Client: The site I'm targeting on the DUF1579 domain-containing protein from Alphaproteobacteria poses a mixed chemical problem. Greasy strand residues lie beside scattered acids, a few basic groups, and glycine-rich loops with exposed backbone. A binder has to cover the grease without stranding the polar groups. These are the chains.
Target: MTETVWGTPNAQPVISGNLVAERRLVGNLLEESLRAASGGAVLRRDFLTFNRIEGRWEYMSFDTRAAVGMMTAQSLGREKNGTIALVFQPFALPGEGAGQGQMLRMRQEIVRIGPDHIVKDQYFTLADGLGGEWLAHRYDAVRRP
Starting minibinder: GGDDDDDRNGRAWNGARPSSRLSLIETFASYAENSGAEDDAPRRALRQSREALRALAAASASSPSQRLSDADLAALDALLRRIDRWLDEHSHH

Predicted structure:
């Protein structure tokens, strides 16, 4: 699994390899834990379930590397063309200085490239109303048999 | 369109307030600092953050539209010192 980060819209990407995602189904809930391949602490946990009553996907993410708390999202409906499109509730960026936490908006697309290949793309928008959207994170996972 | 995409990306970043850009750089720096010090990716990310902060400070000094407040400049300087300290501490691993 690789993680690609674009720290600014125009930055060269930083690619981290040697990551392992462990996925577990607990009832209708898919849990995913991200770790370094060398072992050690969980870096990120993700939870995905389909809400059959509301007819949409529900998602929660917790990343130990970022002090933004639990990030929650949902889709408008079922996946379309193999893509689950999730819109997160806005969350505050950590920050100091003159009276602000800047709000970040994020949407995520989970795309099945093949039976054993999933890509998660996360698009950021600064919520100050002046910036545009850019691809800020990509998780590229190939499942081992 | 290539030229239109380049202009939109430039406006997207340069159109955002300098304080918003500072907060985002700090978030990605924290992300790198907390990912573990065992490979080259965090170090590369923090060097990029340092260069982005230097560019932000230079823009603040040379352009009224890019001006950071005194409080934001102090936060920028503190973040630079934090990044330098991290890079020094992890050069021995």
């Amino acid at each position: 699994m690789t993680e690609t980060v674009w720290g600014t819209p125009n930055a060269q990407p930083v690619i981290s390899g040697n990551l392992v995602a462990e996925r577990r189904l607990v009832g209708n809930l898919l849990e995913e834990s991200l770790r370094a391949a060398s072992g050690g602490a969980v870096l990120r946990r993700d939870f995905l379930t389909f809400n059959r009553i509301e007819g949409r996907w529900e998602y929660m993410s917790f990343d130990t590397r970022a002090a933004v708390g639990m990030m929650t999202a949902q889709s408008l409906g079922r996946e379309k063309n193999g893509t689950i499109a999730l819109v997160f509730q806005p969350f505050a960026l950590p920050g100091e200085g003159a009276g602000q936490g800047q709000m970040l908006r994020m949407r995520q697309e989970i795309v099945r490239i093949g039976p054993d290949h999933i890509v998660k793309d996360q698009y950021f928008t600064l919520a100050d109303g002046l910036g545009g959207e850019w691809l800020a994170h990509r998780y590229d996972a190939v499942r081992r048999p | 369109g290539g030229d239109d995409d380049d202009d939109r990306n430039g406006r997207a970043w340069n159109g955002a307030r300098p304080s918003s850009r500072l907060s985002l750089i700090e978030t990605f720096a924290s992300y790198a600092e907390n990912s573990g010090a065992e490979d080259d990716a965090p170090r590369r990310a923090l060097r990029q953050s340092r260069e982005a902060l230097r560019a932000l400070a230079a823009a603040s000094a040379s352009s009224p539209s890019q001006r950071l407040s005194d409080a934001d400049l102090a936060a920028l300087d503190a973040l630079l010192r934090r990044i330098d300290r991290w890079l020094d501490e992890h050069s021995h691993h």

Consultant: The starting design is the first parent. Its helix 2 does much of the work: L24 and F28 cover nonpolar target residues, while S20 and Y31 offer hydrogen bonds. Helix 1, the loop after it and helix 3 add contacts around the edge. Nothing here has been tested at the bench; structures and binding effects alike are a model's predictions.

Client: The first candidate is S20R/A71Y. In helix 2, S20 hydrogen-bonds to the target's Q102 and D128; in helix 4, A71 just grazes G97 and A98. Do these mutations compromise recognition of the target?

Consultant: Yes, recognition is predicted to be compromised, so the parent stays. The model places neither new side chain reliably, so contacts can't explain the drop. Arginine is much larger than serine and may simply fit poorly, but A71Y could share the blame.

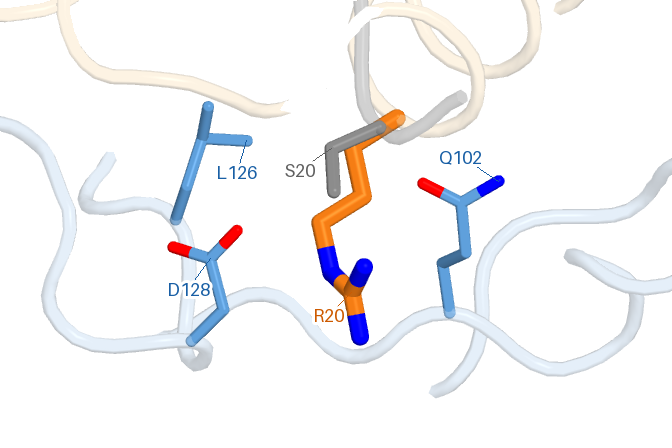
S20R near target residues Q102, L126 and D128, with the old side chain gray, the new one orange and the target blue. Throughout, dashed lines are the polar contacts of just the one model drawn; some don't hold up in repeat predictions, and the text doesn't count them.

Client: Next is E26R/T27N/N34R, all in helix 2. E26 only grazes the target's P94 and G95, T27 rests on P94, and N34's side chain hydrogen-bonds to the backbone of R65. Does this make the binder stickier to the target?

Consultant: Yes, much stickier by prediction, and the triple mutant becomes the parent. R26 now lies against the target's E96 and N27 against L93, while R34 has only light contact with R65. Opposite charges at R26 and E96 probably help, though the three mutations can't be separated.

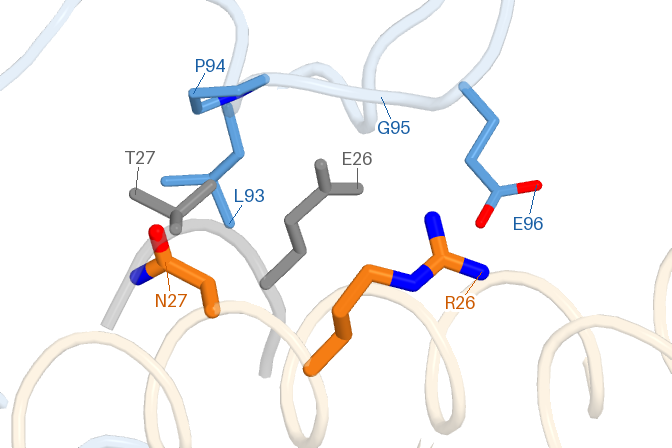
E26R and T27N beside target residues L93, P94, G95 and E96.

Client: Now N9L/R26N. N9, in helix 1, lightly touches the target's N10, and R26 packs against E96. If these were the only differences from the parent, would binding remain the same?

Consultant: No, it is predicted to decrease sharply, and the parent is kept. Neither new residue gets a dependable position. N26 lacks arginine's positive charge, which may matter beside E96, but N9L is a second suspect.

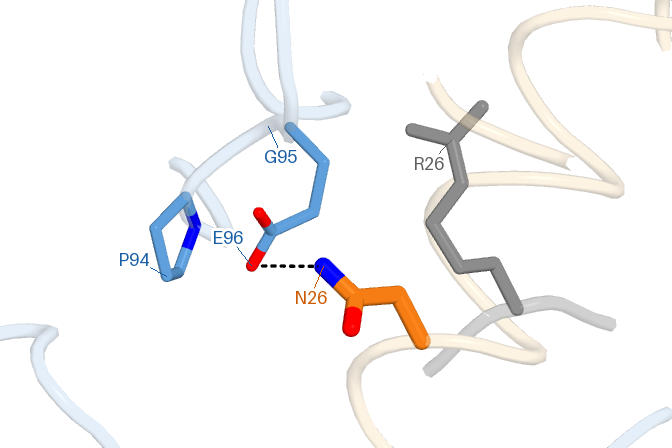
R26N beside target residues P94, G95 and E96.

Client: Take A12H/L24V. A12, in helix 1, skims the target's G131 and G132; L24, in helix 2, packs on L104 and W134. Is recognition compromised?

Consultant: Yes, the model expects weaker recognition, and the parent stands. H12 gains packing on both glycines, and R26 gains a salt bridge with E96. However, V24 keeps W134 and loses L104, R17 loses a salt bridge with D128, and F28 loses V14. Valine's smaller side chain likely covers less of the greasy surface.

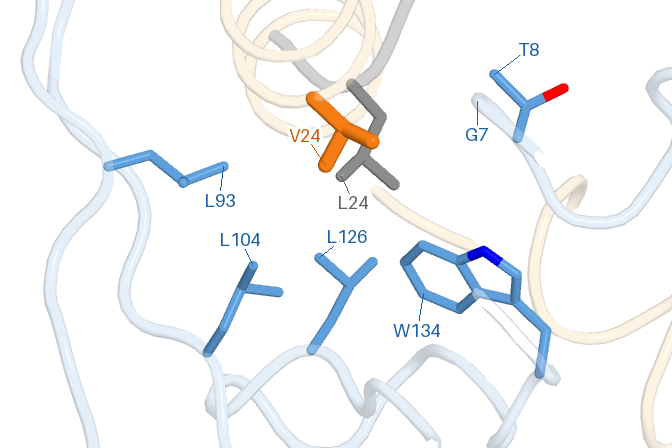
L24V among target residues G7, T8, L93, L104, L126 and W134.

Client: The next candidate is G10L/A12R/Q48W. G10 and A12 make only light contact, with the target's N10 and with G131 and G132. In helix 3, Q48's side chain hydrogen-bonds to the backbone of Q12. Is this binder stickier?

Consultant: No, it is predicted to be far less sticky, so the parent carries on. This happens despite new contacts: L10 packs on N10, R12 reaches G131, G132 and E133, and W48 covers T8 and A11. One likely cost is Q48's hydrogen bond, which W48 does not replace. S20 and L24 also lose packing on L126 and L104.

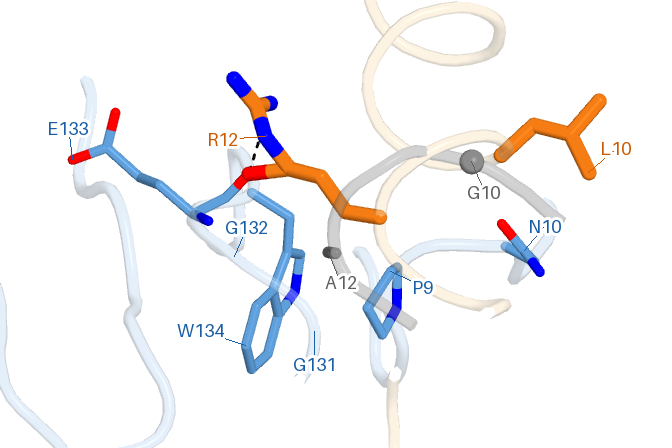
G10L and A12R near target residues P9, N10, G131, G132, E133 and W134.

Client: What about L24V/F28T? L24 covers the target's L104 and W134, and F28, one helical turn on, covers V5, G7 and V14. Would binding remain the same with only these changes?

Consultant: No, it is predicted to decrease, and the parent is retained. V24 again holds W134 but not L104. T28 hydrogen-bonds to G7's backbone yet no longer covers V5 or V14. Both replacements are smaller, so lost nonpolar contact is the likely reason.

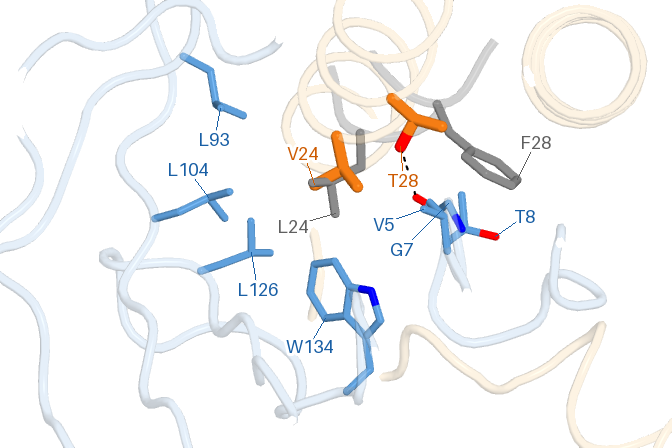
L24V and F28T near target residues V5, G7, T8, L93, L104, L126 and W134.

Client: Consider A16L/A32F/A75N. A16, in the loop after helix 1, brushes the target's L126. A32, in helix 2, has no steady contact, and A75, in helix 4, brushes E96. Is recognition compromised?

Consultant: No, recognition is predicted to be about unaffected; the parent is not replaced. L16 packs on L126 and F32 on V5 and V14, while N75 adds nothing clear. Elsewhere R17, S20 and L24 lose packing on L130, L126 and L104. The new nonpolar contacts may be offset by those losses.

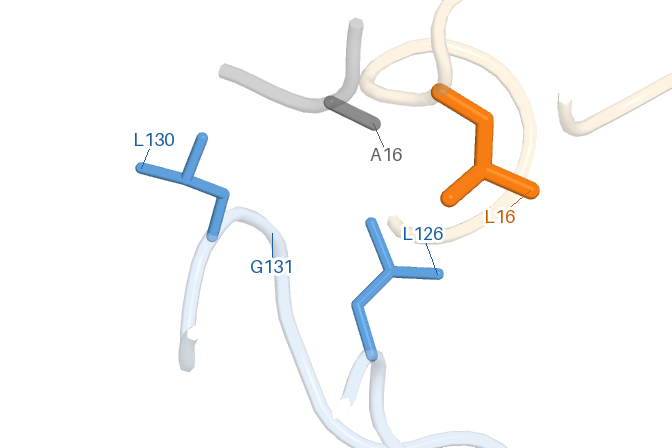
A16L near target residues L126, L130 and G131.

Client: Then A12Y/A16S/R26D. The two alanines make slight contact with the target, A12 at G131 and G132 and A16 at L126. R26 packs on E96. Does this make the binder stickier?

Consultant: No, much less sticky by prediction, and the parent remains. None of the three new side chains is placed with confidence. D26 would bring a negative charge towards the negative E96, so repulsion is a reasonable suspicion, though the other two mutations may contribute.

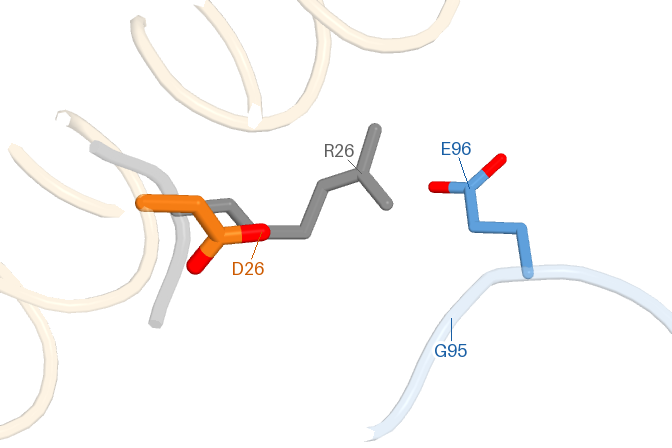
R26D laid onto the earlier design's pose, near target residues G95 and E96.

Client: Next, W13M/A16M. W13, in helix 1, packs on the target's T8 and P9, and A16 still only brushes L126. With just these two changes, would binding remain the same?

Consultant: No, it is predicted to increase, and this double mutant becomes the parent. M13 sits on P9 and N10, while M16 packs on P9, L126 and W134. Methionine's longer nonpolar side chain at 16 probably covers more grease than alanine did, but the pair isn't separated.

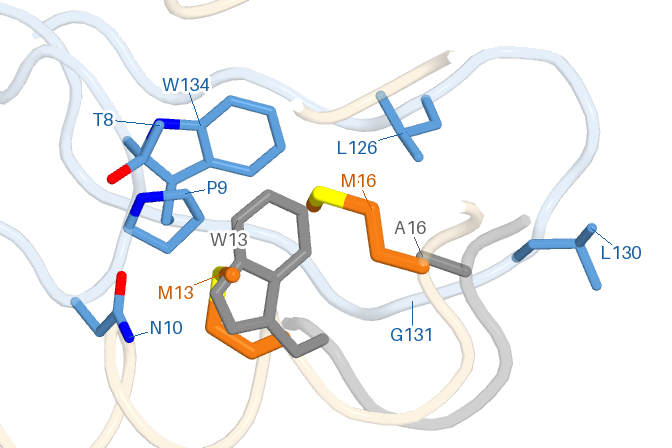
W13M and A16M among target residues T8, P9, N10, L126, L130, G131 and W134.

Client: Now N9I/R11Y/L24F/A78Y. In this parent, N9's side chain hydrogen-bonds to the backbone of the target's P9 and L135. L24 packs on L104 and W134, while R11 and A78 barely meet G132 and E96. Is recognition compromised?

Consultant: Yes, badly, according to the model, so the parent stays. No new side chain has a trustworthy position. Phenylalanine is bulkier and more rigid than leucine and may not fit at 24, but with four mutations that is only a guess.

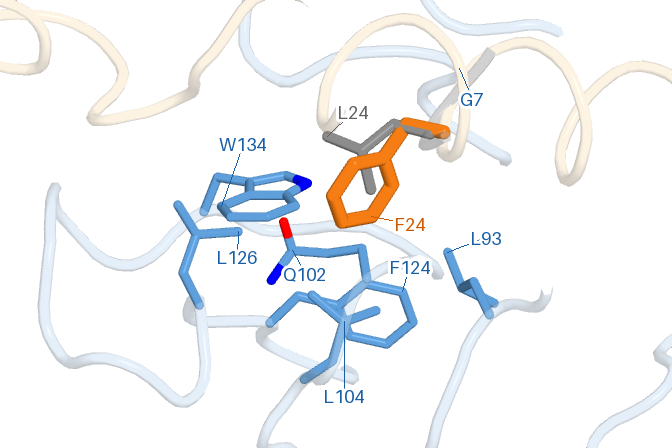
L24F near target residues G7, L93, Q102, L104, F124, L126 and W134.

Client: The next is R17T/R26M/F28Y. R17 packs on the target's L130. R26 hydrogen-bonds to the backbone of P94 and Q100 and lies on G95 and E96. F28 covers V5, G7 and V14. Is the result stickier?

Consultant: No, far less sticky by prediction, and the parent holds. T17 has no steady contact, M26 only skims G95 and E96, and Y28 loses V14. N27 gains P94, but hydrogen bonds from A12, N14 and S23 disappear. Methionine can't supply arginine's charge or its hydrogen bonds, a likely part of the loss.

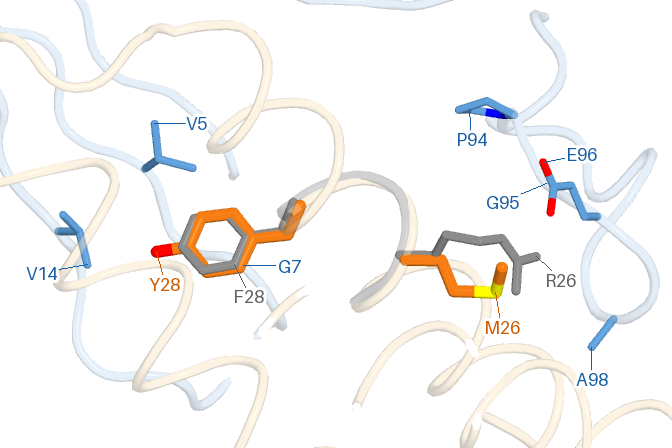
R26M and F28Y near target residues V5, G7, V14, P94, G95, E96 and A98.

Client: Try M13W/D70P. M13 packs on the target's P9 and N10; D70, in helix 4, has no steady contact. Would binding remain the same if these were the only differences?

Consultant: No, it is predicted to decrease, leaving the parent in place. W13 keeps P9 and N10 and adds T8, while P70 touches nothing. The hydrogen bonds of A12, N14 and S23 to the target are lost. Proline tends to disturb helices, so D70P may be the costly half, but this isn't isolated.

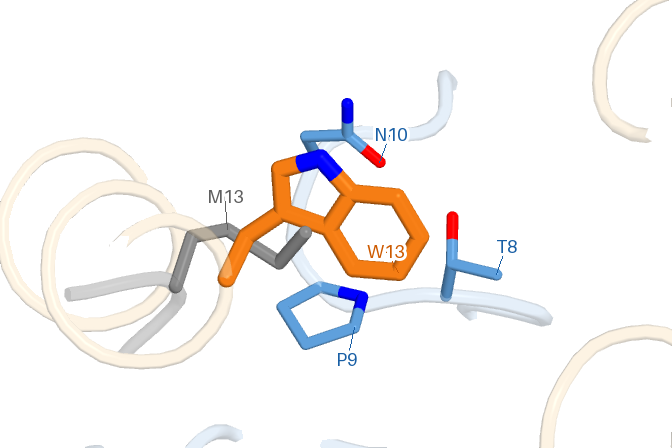
M13W near target residues T8, P9 and N10.

Client: And N9L/M13Y/Y31K? N9 hydrogen-bonds to the backbone of the target's P9 and L135, and M13 packs on P9 and N10. In helix 2, Y31 hydrogen-bonds to E3, R65 and Y139 and packs on V5 and H137. Is recognition compromised?

Consultant: No, it is predicted to be about the same, and the parent is kept. L9 and Y13 still pack on P9 and N10. K31 forms a salt bridge with E3 and keeps Y139, but loses V5 and H137 and sits near the like-charged R65. Attraction and repulsion may roughly cancel.

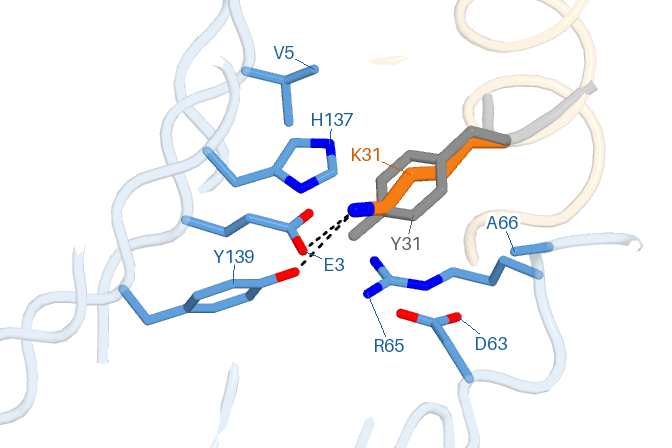
Y31K among target residues E3, V5, D63, R65, A66, H137 and Y139.

Client: Next comes R26S/R44K/Q48N. All three old side chains hydrogen-bond to target backbone: R26 to P94 and Q100, and, from helix 3, R44 to I15 and Q48 to Q12. Is the binder stickier?

Consultant: No, less sticky by prediction, so the parent remains. All three hydrogen bonds vanish, leaving S26, K44 and N48 with only glancing contact. S23 switches from Q100 to G99, and Y31 loses H137 and Y139. Serine and asparagine are shorter than the residues they replace and probably fall short.

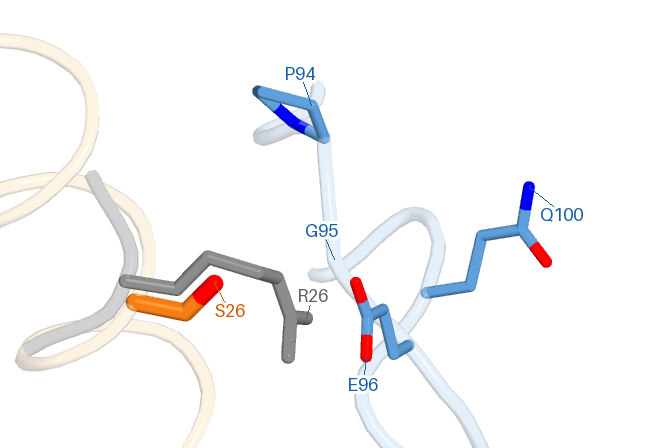
R26S near target residues P94, G95, E96 and Q100.

Client: Then D6Q/S20D/R44L. D6, in helix 1, has no steady contact. S20 hydrogen-bonds to the target's Q102 and packs on L126, and R44 hydrogen-bonds to I15's backbone. Would binding remain the same?

Consultant: No, it is predicted to fall steeply, and the parent survives. Q6 still touches nothing. D20 packs on Q102 and L126 without the hydrogen bond, and L44 trades its own for packing on V14. A charged group against greasy L126 is a plausible penalty, though R44L and lost hydrogen bonds from A12, N14 and S23 cloud the picture.

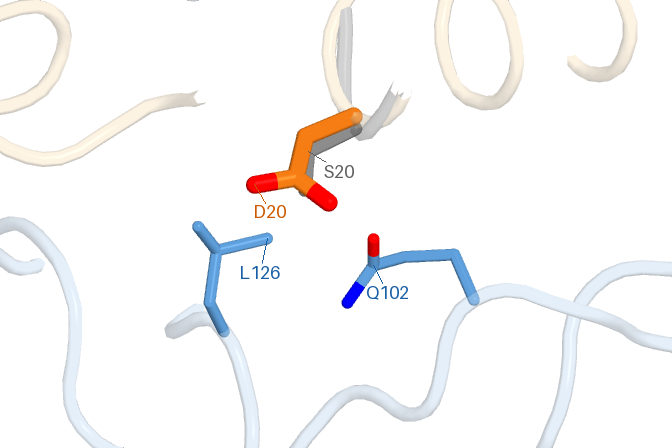
S20D near target residues Q102 and L126.

Client: What of S20T/L24M/R82K? S20 contacts the target's Q102 and L126, L24 packs on L104 and W134, and R82, in helix 4, forms a salt bridge with E96. Is recognition compromised?

Consultant: Yes, severely, by prediction; the parent is unchanged. T20 keeps its hydrogen bond to Q102 but loses L126. M24 reaches T8, P9 and L93 and keeps W134, yet gives up L104. K82 makes no steady contact, so losing the charge pairing with E96 may hurt, but no single mutation can be blamed.

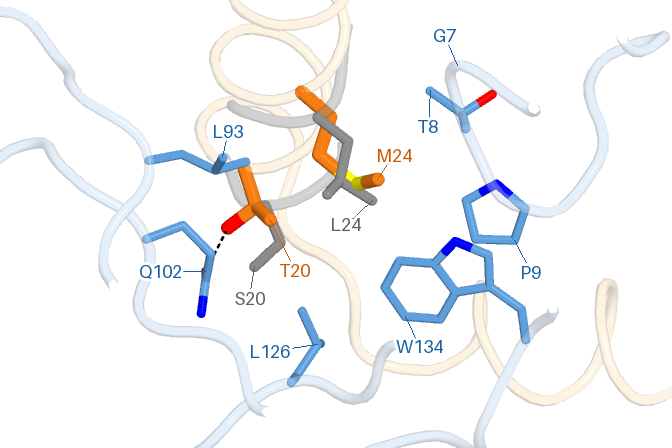
S20T and L24M among target residues G7, T8, P9, L93, Q102, L126 and W134.

Client: Now D6L/M13W/S30T/L73R. D6 and L73 have no steady contact with the target, M13 packs on P9 and N10, and S30, in helix 2, grazes R65. Does this make the binder stickier?

Consultant: Yes, it is predicted to be stickier, and it becomes the parent. L6 now packs on Q12, and Q48 gains a hydrogen bond to T8. W13 stays on P9 and N10, while T30 and R73 change little at the interface. N9 and A12 each lose a hydrogen bond. Leucine's new contact at 6 may help, but the contacts don't settle which mutation matters.

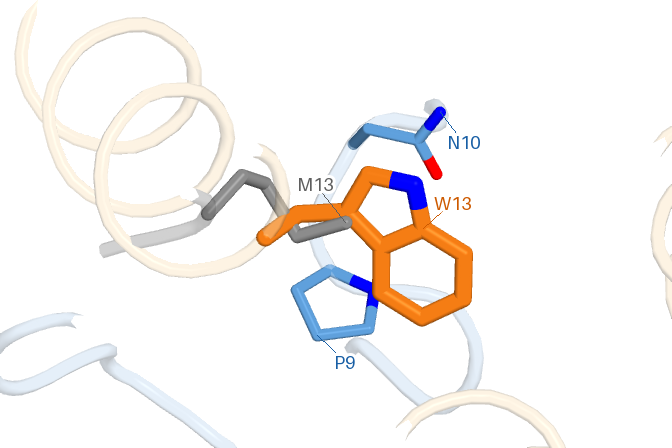
M13W near target residues P9 and N10.

Client: Which design is best overall, and what does this target want from a binder?

Consultant: That last parent is the overall best, predicted to bind far better than the starting design.
Final minibinder: GGDDDLDRNGRAWNGMRPSSRLSLIRNFATYAERSGAEDDAPRRALRQSREALRALAAASASSPSQRLSDADRAALDALLRRIDRWLDEHSHH

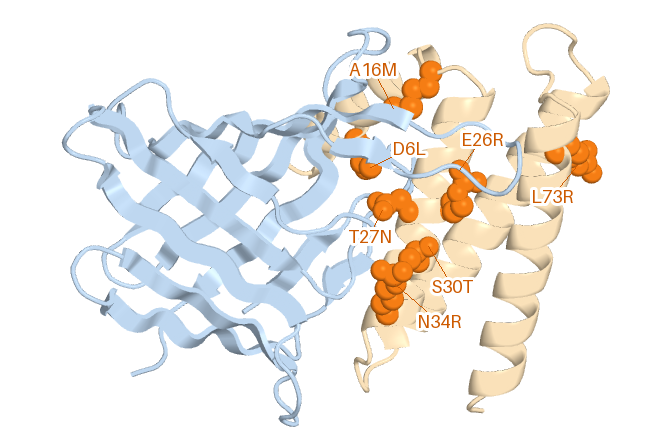
The whole final complex, with the target pale blue, the binder pale orange and the side chains changed from the start shown as orange spheres.

Consultant: The predictions favor a helix 2 that matches grease with grease and charge with charge. Position 24 wants leucine: valine, phenylalanine and methionine all appear in weaker candidates. Position 28 wants phenylalanine, since threonine and tyrosine fare no better. Position 20 favors small, uncharged serine, and 26 a long, positive arginine near the target's E96; avoid an acid there. At 31, tyrosine works and lysine seems tolerable, both meeting E3.

Around the edge, 16 suits a longer nonpolar side chain, and 13 accepts tryptophan, methionine or tyrosine, depending on what accompanies it. Keep alanine at 12, where larger residues appear only in losing candidates. Arginine at 44 and glutamine at 48 look worth keeping for their hydrogen bonds to target backbone, as does arginine at 82 for its charge. Position 9 is unresolved, and proline within a helix is a risk. Nearly all of this comes from combined mutations, so these are leanings, not proofs.